A binder for this site on a ParB/Sulfiredoxin domain-containing protein from Actinomycetes had to satisfy several kinds of chemistry at once. Helices presented aromatic and aliphatic side chains alongside arginines, which are charged at the tip but greasy along the stem, while a loop offered polar side chains and backbone groups. The problem was to cover the nonpolar surface without leaving polar groups stripped of water and short of partners.

The target sequence was: MADPIWKNDPDEHDFPAAEDYLRLIAAPERAGSLVAALRTRATVTKKAKDILRAAGLPILPTDNPHVADDLRKVRAGKPLSPVLIVHGDLTRGLPAQIADGYHRVCASWYLDENTEIPCRIVGPDAAA

The starting binder, a nanobody of 122 residues, was: QVQLQESGGGLVQAGGSLRLSCAAAGRLFSFLAMGWFRQAPGKEREFVGTMSSNGATTYYADSVKGRFIISRDNAKNTVYLQMNSLKPEDTAVYYCAADLLFPVGGDEYDYWGQGTQVTVSS

All structures and binding outcomes here were computed, not measured, and the comparisons rest on a model's score for the interface. Residues are numbered sequentially along each chain, not by an antibody scheme. Each design made one substitution in the reference, meaning the best design up to that point.

The first design made F31Q in the binder's CDR1 loop, where the phenylalanine lay against target I59, W109 and Y110. It scored level with the reference, and F31 stayed. The glutamine still met target Y110 and hydrogen-bonded to target T62 through both backbone and side chain. Binder L28 settled against target W109 and Y110, while binder L100 lost its backbone hydrogen bond to T62, so gains and losses may have cancelled.

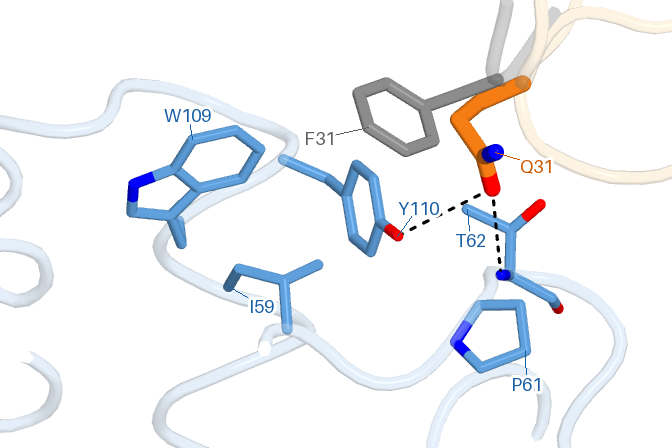
F31Q is shown with target I59, P61, T62, W109 and Y110, with the old side chain in gray, the new one in orange and target residues in blue. Throughout, dashed lines are the polar contacts of just the one model drawn; only those that persist from model to model count as bonds in the text.

In CDR3, L101V shortened a leucine that rested on the target's helical residues A68, L71, R72 and R75. This design was predicted to bind far more weakly and was dropped. The model could not place it with confidence. Valine branches close to the backbone and probably could not reach across the same stretch of helix.

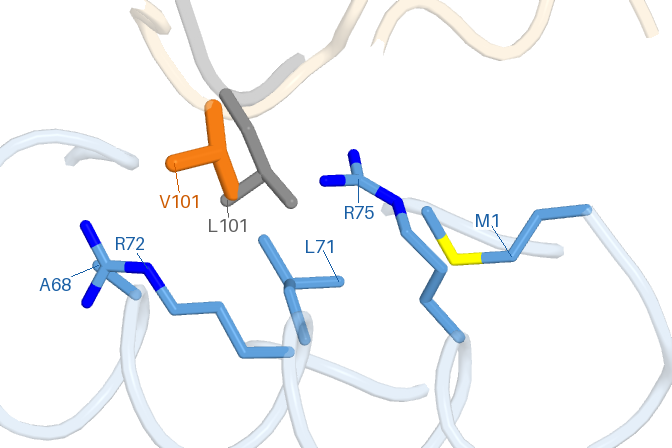
L101V is shown with target A68, L71, R72 and R75.

L101F put an aromatic ring in place of the same leucine, opposite target A68, L71, R72 and R75. The result was a poorer predicted binder, so L101 remained. Again no reliable pose emerged. With both a smaller and a larger hydrophobic residue losing ground, this patch seemed to select for shape as well as greasiness.

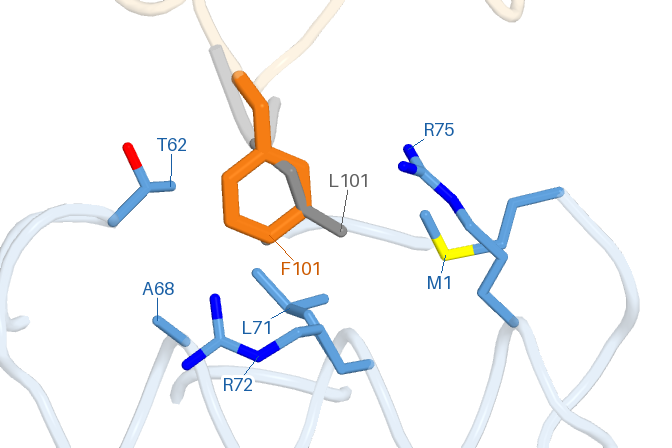
L101F is shown with target T62, A68, L71, R72 and R75.

The binder's D110, in CDR3, touched target M1 and formed a salt bridge with target R75 before the substitution D110Y. The score was essentially unchanged, and the aspartate was retained. The tyrosine kept the M1 contact without the salt bridge, which suggested that this charge pair was dispensable, perhaps because binder D99 also paired with R75.

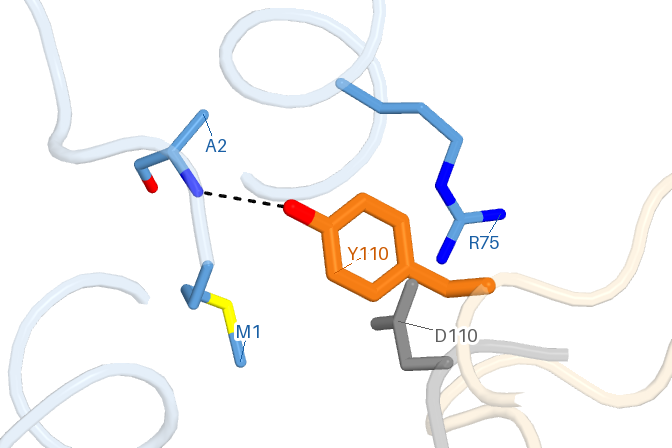
Binder D110Y is shown with target M1, A2 and R75.

L28H changed a CDR1 leucine that only grazed target W109 and Y110. Predicted binding stayed about the same, and the reference stood. The histidine found no lasting contact with the target, so the leucine had presumably contributed little in this pose.

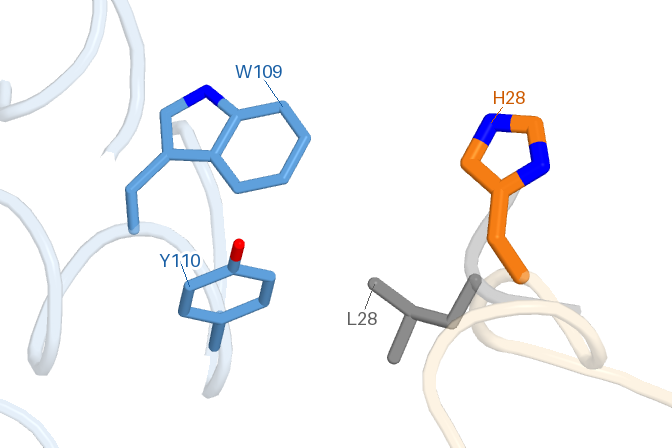
L28H is shown with target W109 and Y110.

In CDR2, S53Q lengthened a serine that had no consistent contact with the target. The design scored far above the reference and replaced it. The glutamine itself only brushed target T62 and D63, but contacts shifted elsewhere. Binder F31 gained packing against target P61 and a backbone hydrogen bond to T62, and binder L28 came to rest on target Y110. Binder R27 lost its hydrogen bond to target W109, F31 left that tryptophan, and binder L100 gave up its backbone bond to T62. The benefit may therefore have come from a reseating of the binder, since the glutamine's own light contacts hardly explained it.

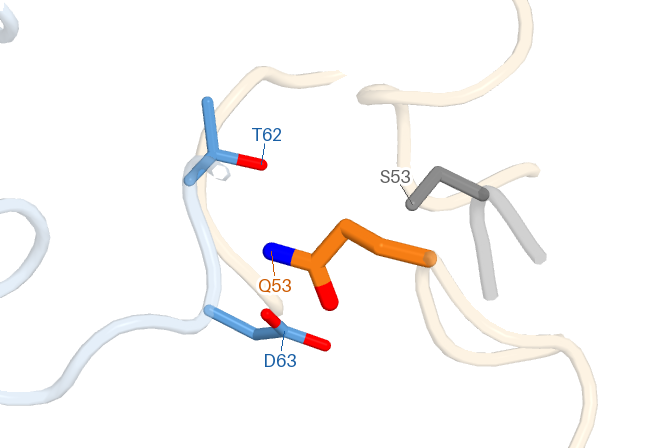
S53Q is shown with target T62 and D63.

With Q53 carried forward, L100N altered a CDR3 leucine that sat against target T62, L71 and Y110. It was far inferior by the score and was set aside. No trustworthy pose was available to inspect. Asparagine is close to leucine in size, so a likely cause was the cost of placing a polar amide against largely nonpolar neighbors.

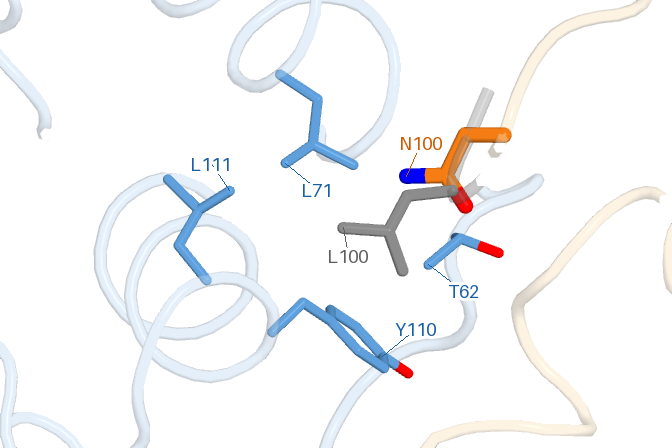
L100N, laid onto the earlier design's pose, is shown with target T62, L71, Y110 and L111.

F31L returned to the CDR1 phenylalanine, which now contacted target P61 and Y110 and bonded through its backbone to target T62. The design scored far below the reference and was not kept. Its placement on the target was uncertain. A branched aliphatic side chain may have fitted poorly where the flat ring had lain.

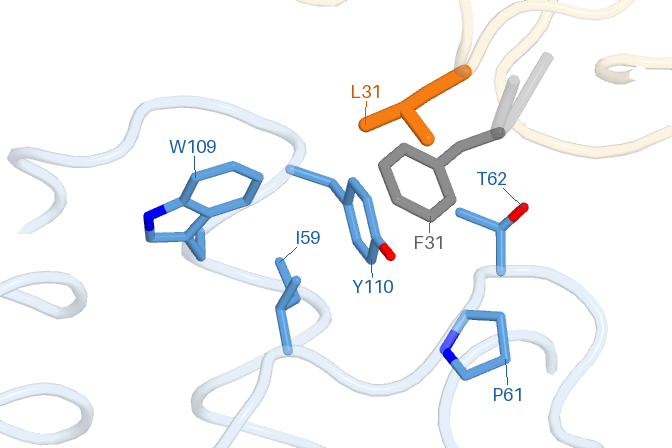
F31L is shown with target I59, P61, T62, W109 and Y110.

F31V exchanged that ring, with its contacts to target P61 and Y110, for a still smaller side chain. Predicted binding was weaker than for the reference, which again stayed. Valine preserved the backbone bond to target T62 and touched T62 and Y110, but not P61. Binder R27 gained contacts with target Y110, and binder L100 lost its packing on T62. Short reach could account for the decline, although the contacts did not explain why leucine had fared worse than valine.

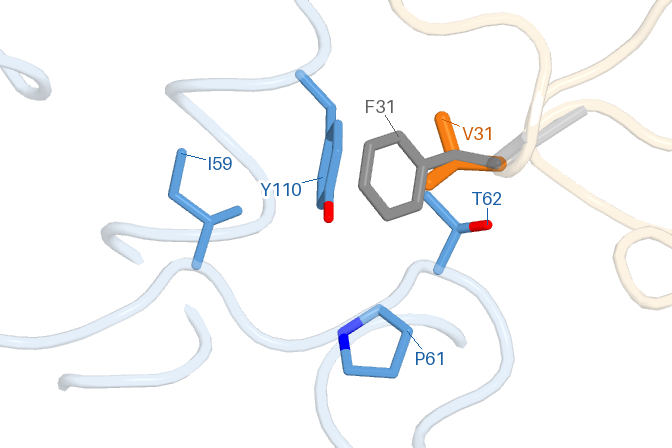
F31V is shown with target I59, P61, T62 and Y110.

F31M offered target P61 and Y110 a flexible, unbranched chain in place of the ring. The two designs scored about alike, and the reference was unchanged. Methionine kept both contacts and the backbone bond to target T62, and also leaned on that threonine. Aromaticity thus appeared unnecessary if the side chain could adapt to the same surface.

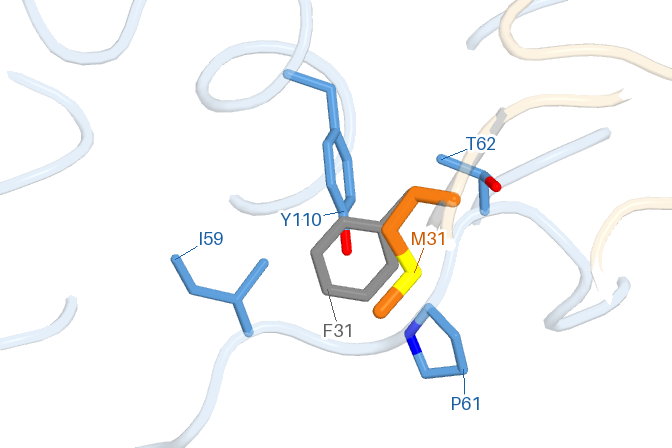
F31M is shown with target I59, P61, T62 and Y110.

F31Q was then made in the presence of Q53, replacing the ring that lay on target P61 and Y110. This design was predicted to bind more tightly and became the reference. Glutamine retained that packing and the backbone bond to target T62, and added a side-chain hydrogen bond to the T62 backbone. Binder Q53 now hydrogen-bonded to T62 as well. The same substitution had been neutral alongside S53, so its value depended on position 53, plausibly because Q53 seated the loop where the amide could bond while the chain also reached P61.

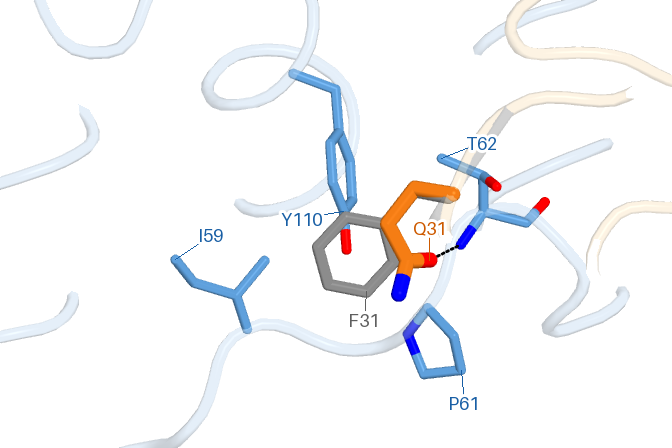
F31Q is shown with target I59, P61, T62 and Y110.

In the reference now carrying both glutamines, Q31R replaced the residue that touched target P61 and Y110 and bonded to T62. It was inferior by the score, and Q31 was kept. Arginine maintained the packing and its own backbone bond, and formed a hydrogen bond to target Y110, but the side-chain bond to the T62 backbone disappeared. The new bond apparently did not repay that loss and the introduction of a bulky charge.

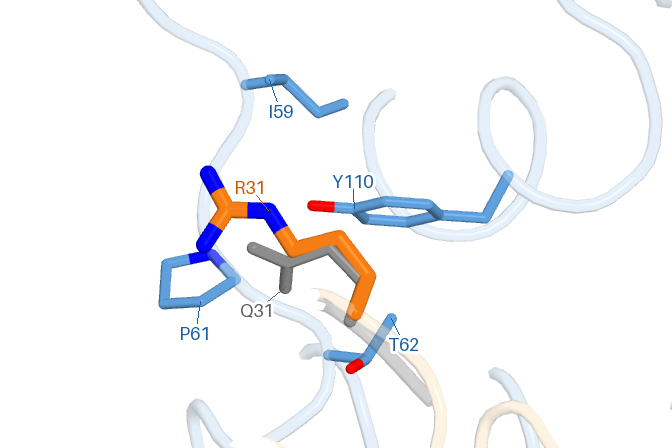
Q31R is shown with target I59, P61, T62 and Y110.

Q53Y put an aromatic residue where the binder's glutamine hydrogen-bonded to target T62. This was a much poorer predicted binder and was discarded. The tyrosine lay against target D63 and bonded to it instead, while binder Q31 lost its contact with target P61 and its hydrogen bonds to T62. Accommodating the ring probably pulled CDR1 out of position.

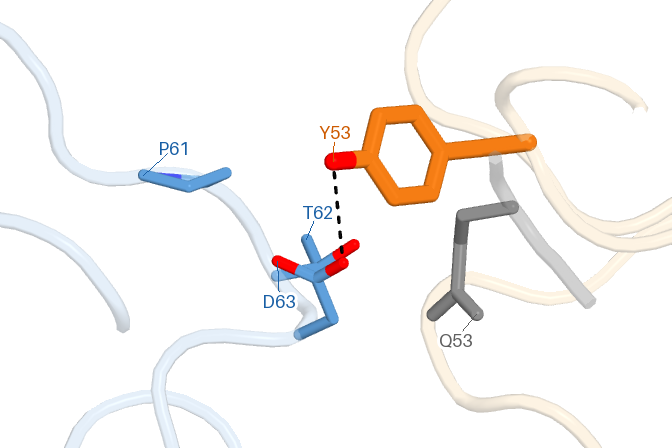
Q53Y is shown with target P61, T62 and D63.

L100M changed the CDR3 leucine that now rested on target L71 and Y110. It made no appreciable difference to the score, so L100 stayed. Methionine held those contacts and added packing and a backbone hydrogen bond at target T62, while binder Q53 lost its bond to that residue. Set beside L100N, this suggested that the position needed nonpolar character but allowed some freedom of shape.

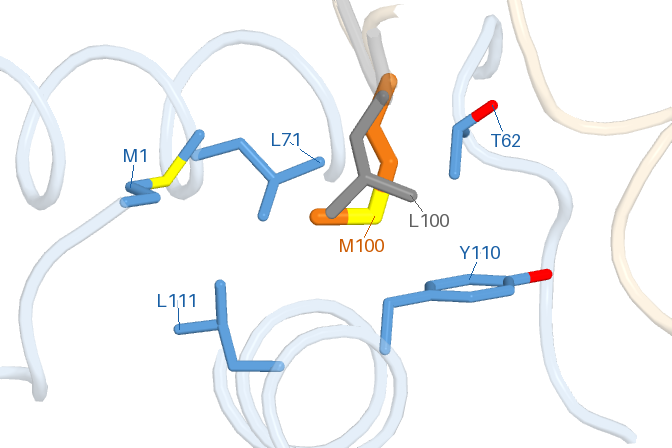
L100M is shown with target T62, L71, Y110 and L111.

D99E added a methylene to the CDR3 aspartate that formed a salt bridge with target R75. The design fell far below the reference in score and was not adopted. The model gave no dependable arrangement for the complex. Because the charge was unchanged, the likely fault was geometric, in either the salt bridge or the shape of the binder's loop.

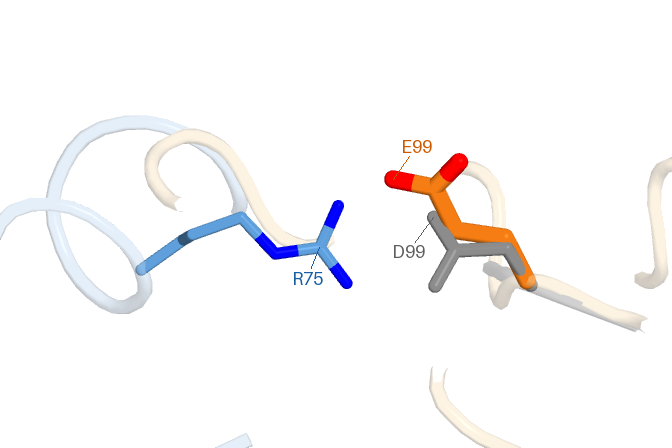
D99E, laid onto the earlier design's pose, is shown with target R75.

Q53K placed a positive charge at the CDR2 position that hydrogen-bonded to target T62. It was predicted to bind much more weakly, and Q53 remained. Lysine still bonded to T62 and added packing and a salt bridge with target D63. Binder Q31 gained a different hydrogen bond to T62, but lost its own backbone bond there and its contact with target P61. As with tyrosine, engaging D63 coincided with disruption at Q31, which seemed to outweigh an attractive charge pair.

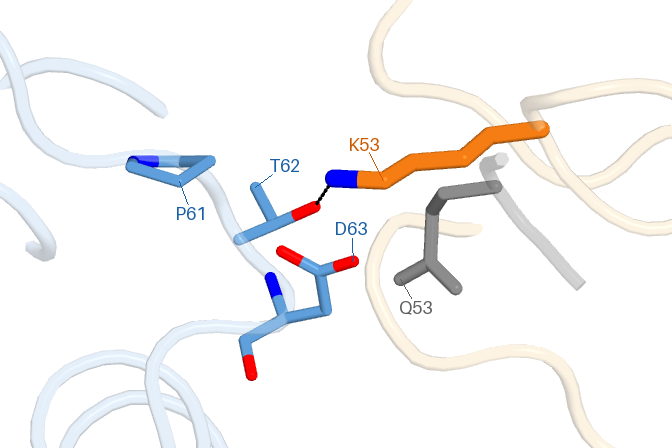
Q53K is shown with target P61, T62 and D63.

The best design overall carried S53Q and F31Q. It scored far above the starting nanobody, and its interface was predicted with confidence.

Its sequence was: QVQLQESGGGLVQAGGSLRLSCAAAGRLFSQLAMGWFRQAPGKEREFVGTMSQNGATTYYADSVKGRFIISRDNAKNTVYLQMNSLKPEDTAVYYCAADLLFPVGGDEYDYWGQGTQVTVSS

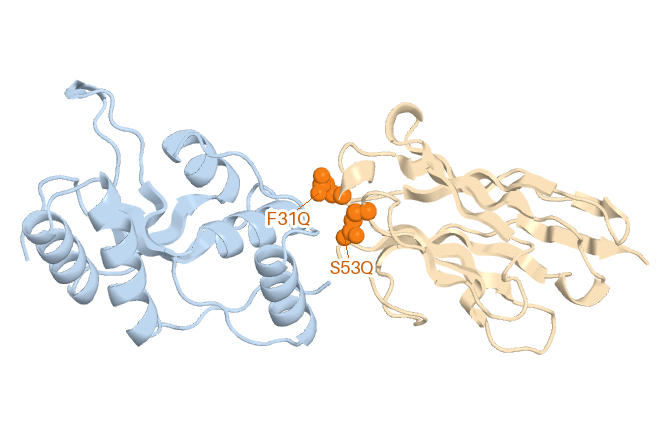
The whole final complex is shown with the target in pale blue, the binder in pale orange and the side chains changed by F31Q and S53Q as orange spheres.

The predictions favored a binder that held the target's helical surface with CDR3 and its P61–T62 loop with CDR1 and CDR2. In CDR3, that meant leucine at 101 against target A68, L71, R72 and R75, leucine or methionine at 100 against target L71 and Y110, and the short aspartate at 99 paired with target R75. At the loop, glutamines at binder positions 31 and 53 did best together, both bonding to target T62 while Q31 also covered target P61 and Y110. Binder positions 28 and 110 each tolerated the one substitution tried, and the final salt bridge from binder R27 to target E113 went untested.

The predictions disfavored resizing L101, making L100 polar, lengthening D99, and putting a branched aliphatic residue or arginine at binder position 31. They also disfavored tyrosine or lysine at 53, where new contacts with target D63 came with a loosened hold on P61 and T62.